A tryptophan sits on a strand of the target, a DUF4258 domain-containing protein, with a broad aromatic face and a ring nitrogen able to donate a hydrogen bond. It belongs to a site built from strands, loops and a stretch of helix, and the binder is a nanobody.

Target sequence: MARISLTAAARRRASKGRIVAALRNAGMPLEISERDGVVRVYFIGIDDRGIELELILAPHLDDDDRWVVIHAMPTRFRKNW

Starting nanobody: QVQLQESGGGLVQPGGSLRLSCAASGFIDEYFWDSWVRQAPGEGREWVSRIDHDEKESYYADSVKGRFTIARDNVKNTLYLLMDSLKSDDTAVYYCARLHFGGSFDDVRFYWGQGTQVTVSS

The predicted pose of the binder on its target:
């Protein structure tokens, strides 16, 4: 498995264990975009609690086996009020 | 084991044109997102262009829109960057990059080429 790290923002929304579980069952990337020179790869997957997570990852430029999870949020809570 | 090899760089005058190529070896399947990224001396990397796996969408940085064109030849497994109306600000090492999706996140890899120098100087 590719190594991942989490930004503080992502850690506030989901534990690393939930994010890893969701990534393991995610299918093809839903979208790839670029913002401010950073490629972002979008996935949706089901975590180990059965909750669907939206995940945004950026590749680590200095290590081709590393990814940074910059966003993790349950899809049913995207519009929290 | 994908290897990416850029070629086609060189010295050109302002207003000139150049075509970069990126030959890929190893995997030949259909789930690639390919990009051109450049790095000028003393600066960070800038994503210049990207083409989606199905080739229906292309992205260009504002600095190159209308002047650069990304293209991919899936038969030759080769990515191209067609650069027109070159300016001195385009001087950089140009890298190709490939995101490969092999069916699950465990098979997601990001590959980089070695780079090719483009110099725009009168």
């Amino acid at each position: 498995m590719a190594r991942i790290s989490l930004t503080a923002a992502a850690r506030r929304r989901a534990s690393k264990g939930r994010i890893v579980a969701a990534l393991r069952n995610a299918g093809m990337p839903l979208e790839i975009s670029e913002r401010d020179g950073v490629v972002r790869v979008y996935f949706i997957g089901i975590d180990d609690r059965g909750i669907e997570l939206e995940l945004i990852l950026a590749p680590h430029l200095d290590d081709d086996d590393r990814w940074v999870v910059i966003h993790a949020m349950p899809t049913r809570f995207r519009k929290n009020w | 084991q994908v290897q990416l090899q850029e070629s086609g760089g060189g010295l050109v005058q302002p207003g000139g044109s150049l075509r970069l190529s990126c030959a890929a070896s190893g995997f030949i399947d259909e789930y690639f997102w390919d990009s051109w990224v450049r790095q000028a001396p003393g600066e960070g990397r800038e994503w210049v262009s990207r083409i989606d796996h199905d080739e229906k969408e292309s992205y260009y940085a504002d600095s190159v829109k209308g002047r650069f064109t990304i293209a991919r030849d899936n038969v030759k497994n080769t990515l191209y960057l067609l650069m027109d109306s070159l300016k001195s600000d385009d001087t950089a090492v140009y890298y190709c990059a490939r995101l490969h999706f092999g069916g699950s996140f465990d098979d997601v890899r990001f590959y980089w080429g070695q780079g090719t120098q483009v110099t725009v100087s009168s």

All structures and binding changes described here are computed, and none is measured at the bench. Residues are numbered sequentially along each chain, not by an antibody scheme. Each trial makes its swaps in the current lead, the best design so far, which is initially the starting nanobody.

## Trial 1: F110L

F110L, in the binder's CDR3 loop, is predicted to destabilize the complex. Leucine is smaller than phenylalanine but still hydrophobic. Neither the start nor the variant has a reliable placement on the target, so contacts cannot explain the result.

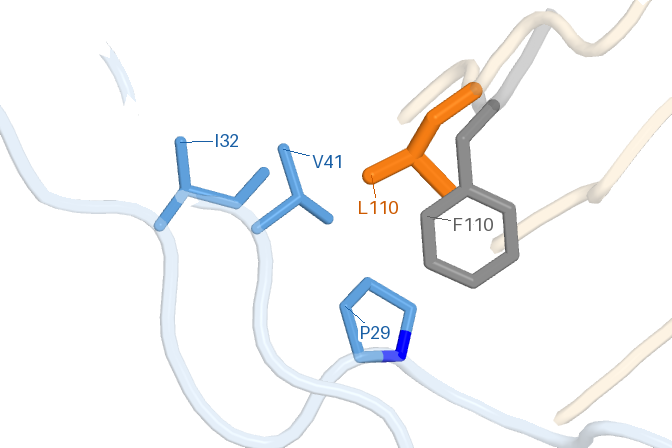
F110L near target P29, I32 and V41, with the old binder laid onto the new pose, the old side chain gray, the new one orange and target residues blue. These views use one predicted model apiece and draw its polar contacts as dashes; a bond that most other predictions lack is treated as absent in the text.

## Trial 2: F105H+D106Y

The CDR3 pair F105H+D106Y gives a predicted loss. One ring becomes more polar, while its acidic neighbor turns aromatic. The binding geometry stays uncertain, and the pair is dropped.

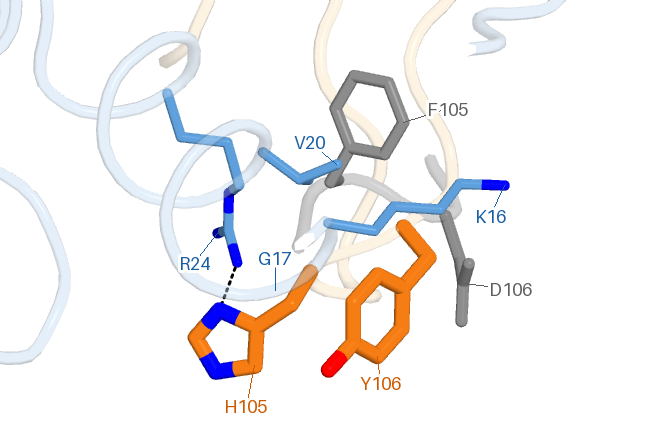
F105H+D106Y near target K16, G17, V20 and R24, with the old binder overlaid on the new pose.

## Trial 3: Y59N

A predicted loss follows Y59N in CDR2. A short amide replaces a ring, but without a dependable pose the cause is unknown.

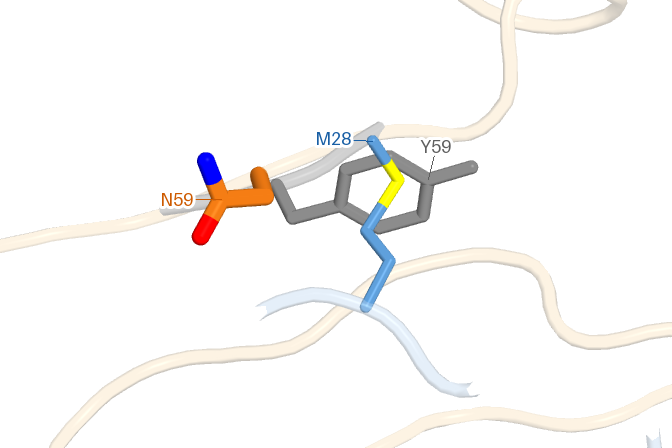
Y59N beside target M28, with the old binder overlaid on the new pose.

## Trial 4: F101Q+F105I

F101Q+F105I is predicted to destabilize the complex. CDR3 gives up two aromatic rings, and the nanobody still has no clear seat on the target.

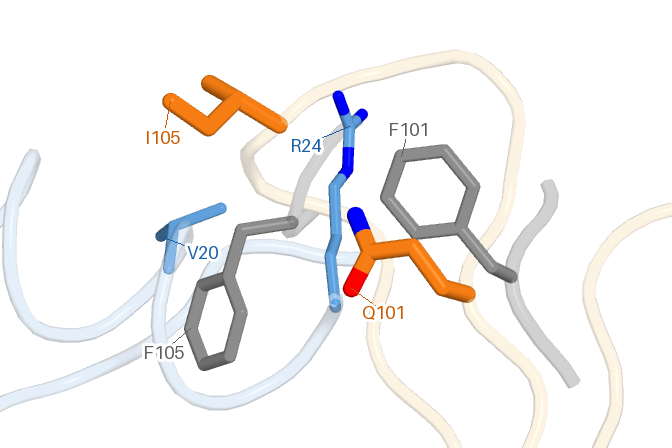
F101Q+F105I near target V20 and R24, with the old binder overlaid on the new pose.

## Trial 5: W33E

In CDR1, W33E brings a predicted loss. A negative charge replaces a large ring, though the placement is too uncertain to tie this to any contact.

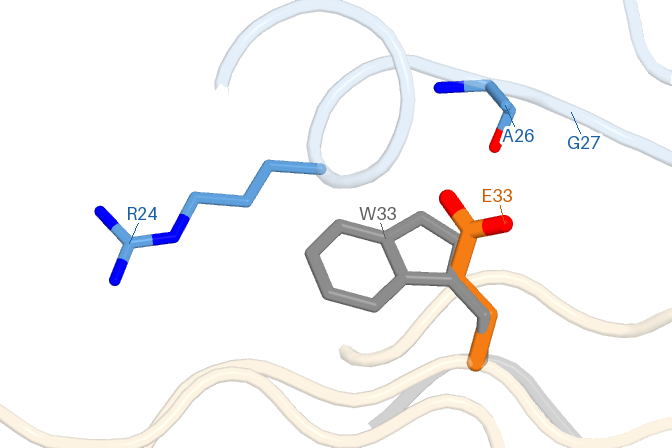
W33E near target R24, A26 and G27, with the old binder overlaid on the new pose.

## Trial 6: F105M+V108W

F105M+V108W comes out as a predicted loss. Moving aromatic bulk along CDR3 leaves the pose unresolved, and the starting nanobody remains the current lead.

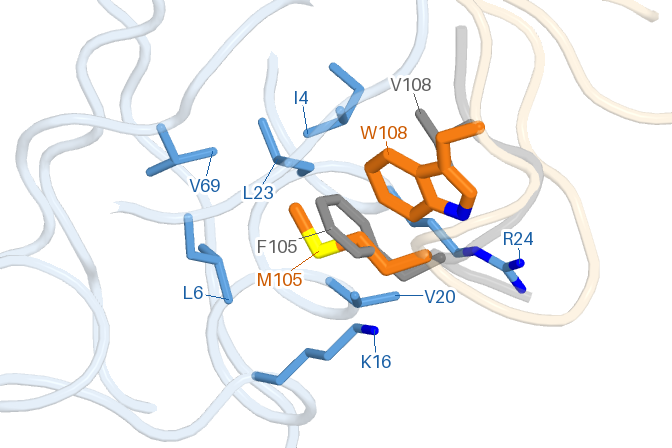
F105M+V108W among target residues including I4, V20 and L23, with the old binder overlaid on the new pose.

## Trial 7: V108L

V108L in CDR3 is predicted to stabilize the complex greatly. The nanobody now adopts a credible pose, with L108 resting against F43 and the tryptophan, W67, on the target's strands. Leucine reaches one carbon farther than valine, plausibly enough to meet these rings without the bulk of the tryptophan in trial 6. This variant becomes the current lead.

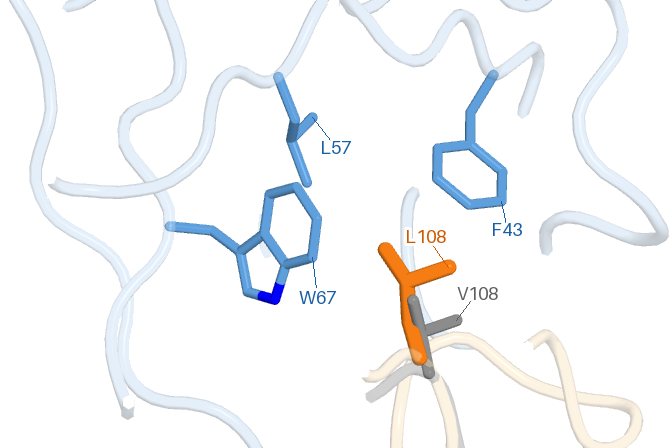
V108L with target F43, L57 and W67.

## Trial 8: R109F

Next door, R109F produces a large predicted loss. The binder's R109 only grazes target W67, yet with phenylalanine there the pose becomes unreliable. So faint a contact does not explain the outcome, although the position may prefer a charged, water-friendly side chain. Arginine stays.

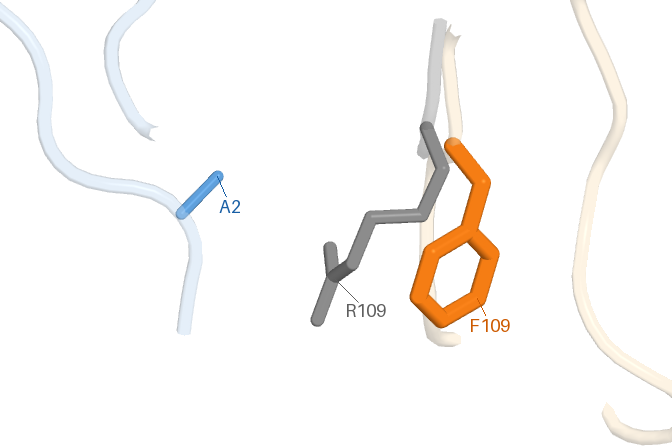
R109F near target A2, with the variant laid onto the earlier design's pose.

## Trial 9: H53Y+D106F

H53Y+D106F yields a predicted gain. In CDR2, tyrosine leans on target M28 just as histidine does. In CDR3, D106 touches target M1 and forms a salt bridge with R24. F106 gives up that bridge, lies against M1, L23 and R24, and makes a backbone-to-backbone hydrogen bond with target A2. Elsewhere, binder F105 reaches target F43, while binder L99 leaves target I32.

Arginine has a hydrocarbon stem as well as a charge, which may be why a ring suits this spot. Neither swap is tested alone, so the credit cannot be divided. Both enter the current lead.

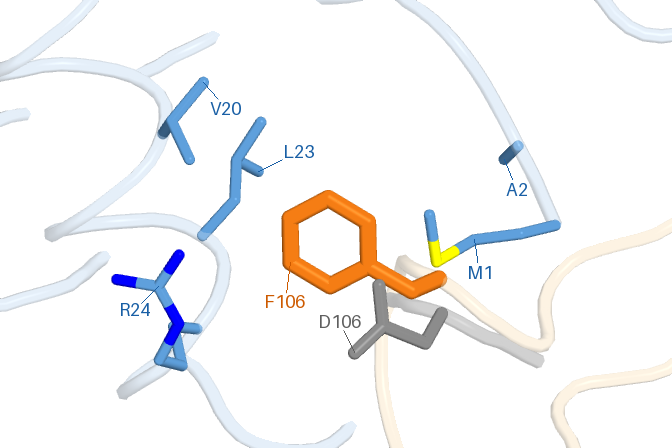
D106F with target M1, A2, V20, L23 and R24.

## Trial 10: F105Y

F105Y is predicted to destabilize the complex severely. In CDR3, F105 nestles among target A2, I4, L23, F43, L57 and W67, whereas tyrosine touches only I4, L23 and R24. Binder F106 also loses target L23, and binder F110 loses P59 and W67.

The added hydroxyl is probably costly to bury in such an oily pocket. A new hydrogen bond from binder W47 to target E34 and a salt bridge from binder R109 to target D65 do not compensate, and the swap is discarded.

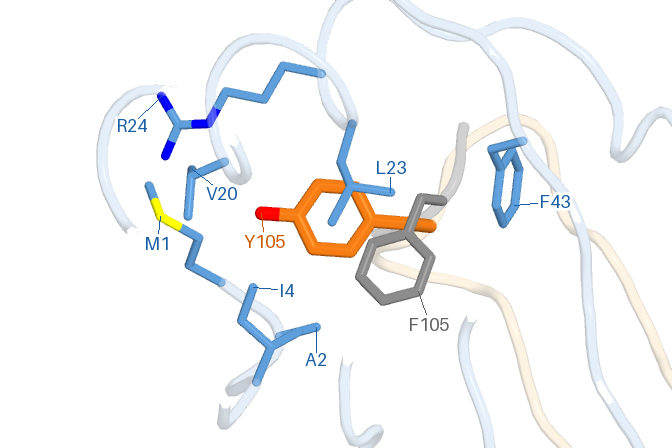
F105Y with target residues including I4, L23, R24 and F43.

## Trial 11: F101I+F110Y

A large predicted loss accompanies F101I+F110Y in CDR3. F101 covers the target's G27, M28 and P29 loop along with F43, while isoleucine meets P29 and I32. F110 touches target V39, P59 and W67, of which tyrosine keeps only P59.

The whole pose moves. Binder W33 slides from target M28 and P29 to S33 and E34, binder R50 loses its hydrogen bond to the I32 backbone, and binder G103 gains a backbone bond with M28. Either swap could drive this shift, and neither is kept.

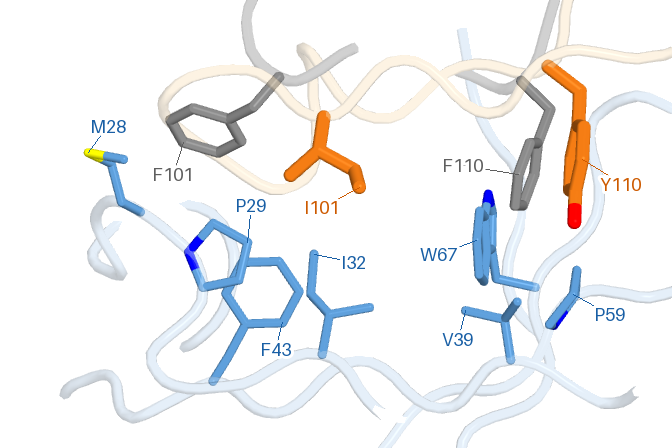
F101I+F110Y with target residues including P29, I32, F43, P59 and W67.

## Trial 12: F110L

F110L, now made in the current lead, is predicted to stabilize the complex. Leucine lets go of target V39 but holds P59 and W67. Binder L99 picks up target I32 and V41, and binder R109 forms a salt bridge with target D65. The smaller side chain may let its neighbors settle closer.

The swap is carried forward. It is a predicted loss in trial 1, which shows how much a swap's value depends on the surrounding sequence.

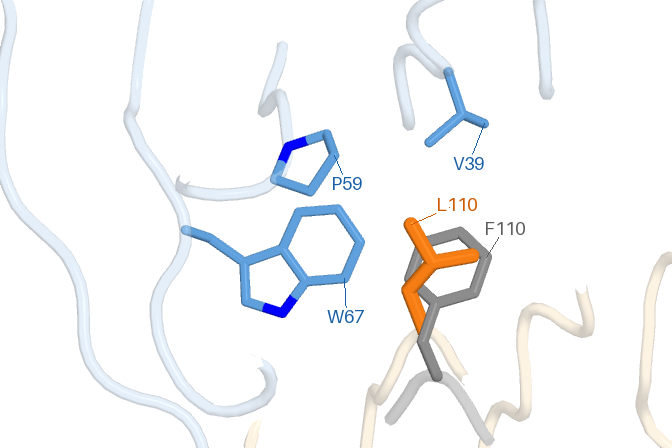
F110L with target V39, P59 and W67.

## Trial 13: F105L

With F105L, the predicted loss is large. Leucine retains target L23, F43 and L57 and adds A26, but misses A2, I4 and W67. Binder F106 now touches I4 and binder W47 hydrogen-bonds to target E34, without making up the difference. Taken with F105Y, this suggests a pocket that needs both the span of a ring and a nonpolar tip. F105 stays.

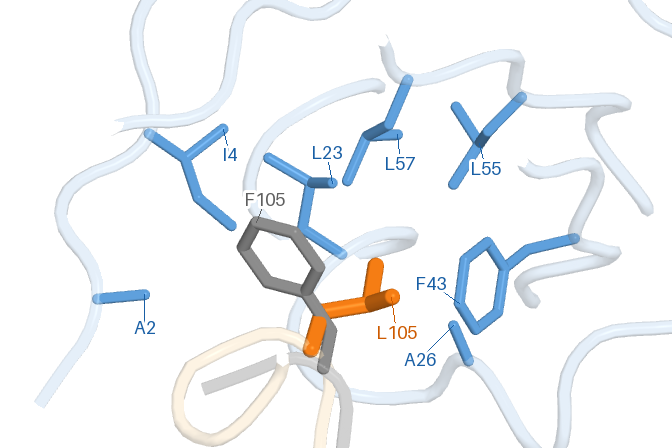
F105L with target residues including I4, L23, A26, F43 and L57.

## Trial 14: W33D

W33D is predicted to destabilize the complex sharply. The CDR1 tryptophan spreads over target M28, P29 and I32, whereas aspartate merely brushes I32. Binder Y53, L99 and F101 lose target M28, V41 and G27 respectively, though F101 gains I32. A short, charged group seems a poor cover for this nonpolar patch, so the current lead keeps its ring.

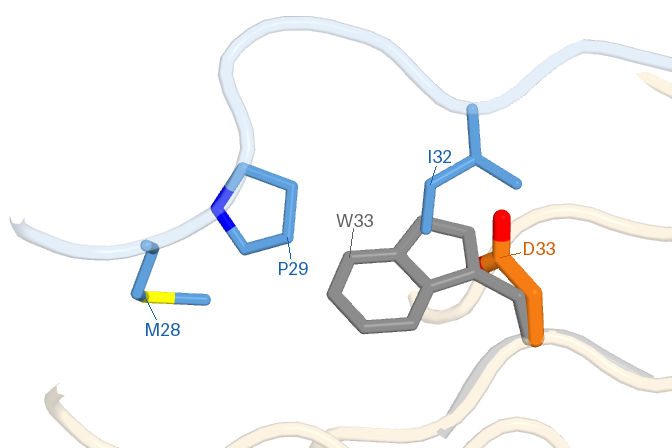
W33D with target M28, P29 and I32.

## Trial 15: F106H+R109K

F106H+R109K registers a predicted loss. Lysine preserves the salt bridge to target D65, but histidine touches only A2, giving up M1, L23, R24 and the backbone hydrogen bond. Binder F105 also withdraws from target F43, L57 and W67 and meets R24. The contacts point toward the smaller, more polar histidine as the cause, though the pairing leaves that unproven. Both swaps are dropped.

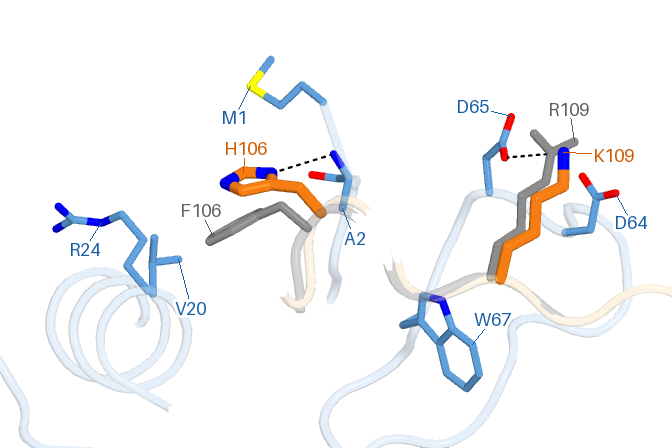
F106H+R109K with target residues including M1, A2, R24 and D65.

## Trial 16: Y53G+F101Q

Y53G+F101Q leads to a heavy predicted loss. In the current lead both rings touch target M28, and F101 also meets G27, P29 and F43. Without them no trustworthy pose remains, perhaps because glycine and glutamine offer that loop too little nonpolar surface. The pair is set aside.

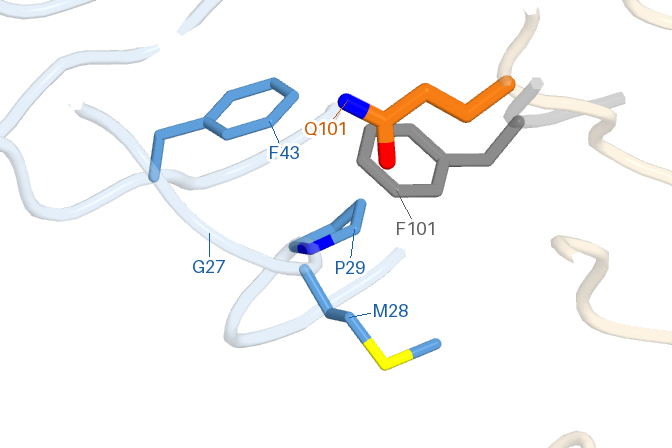
F101Q with target G27, M28, P29 and F43.

## Trial 17: F101Y+L108I

F101Y+L108I is predicted to destabilize the complex strongly. Tyrosine stays on target G27, M28 and P29 and hydrogen-bonds to the G27 backbone, but loses F43. L108 contacts target V41, F43 and W67, with a hydrogen bond from its own backbone to W67; isoleucine keeps only the packing against W67. Binder L99 also loses V41.

Branching nearer the backbone may spoil the fit at 108, or the hydroxyl may draw ring 101 out of place. Neither swap is adopted.

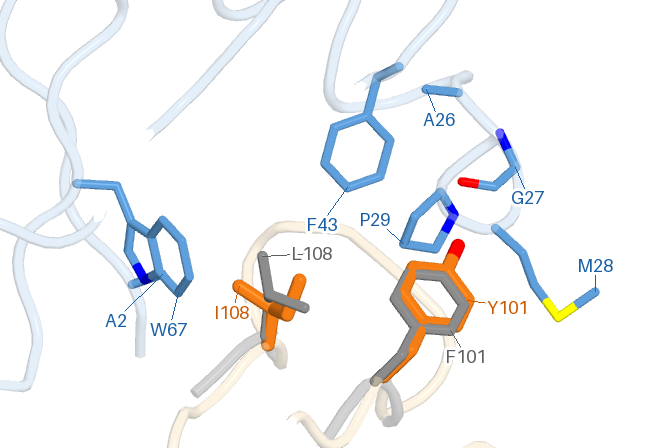
F101Y+L108I with target residues including G27, M28, P29, F43 and W67.

## The resulting design

The best design overall carries H53Y+D106F+V108L+F110L. It is a large predicted gain over the start, and its interface is modelled with moderate confidence.

Final nanobody: QVQLQESGGGLVQPGGSLRLSCAASGFIDEYFWDSWVRQAPGEGREWVSRIDYDEKESYYADSVKGRFTIARDNVKNTLYLLMDSLKSDDTAVYYCARLHFGGSFFDLRLYWGQGTQVTVSS

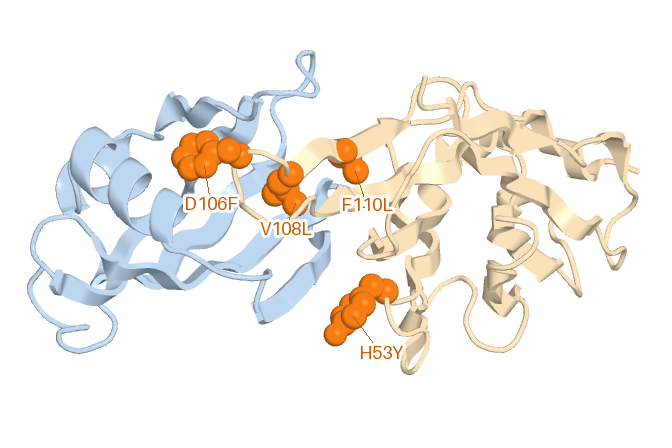
The whole final complex, with the target pale blue, the binder pale orange and side chains that differ from the start as orange spheres.

Against this target, the predictions favor a closely fitted, hydrophobic CDR3. That means phenylalanine at binder position 105 for the pocket between target L23, F43 and W67, and leucines at 108 and 110 against W67. Phenylalanines at 101 and 106 appear to suit the target's M28 loop and its N-terminus and helix respectively, though that evidence comes from paired swaps. Binder W33 and Y53 add aromatic cover over M28, while salt bridges join binder R50 to target E34 and binder R109 to D65.

The predictions argue against an acid at binder position 33, a hydroxyl or a smaller side chain at 105, phenylalanine at 109, and stripping the rings from 53 and 101 together. In these models, a new hydrogen bond does not repay the loss of well-fitted nonpolar packing.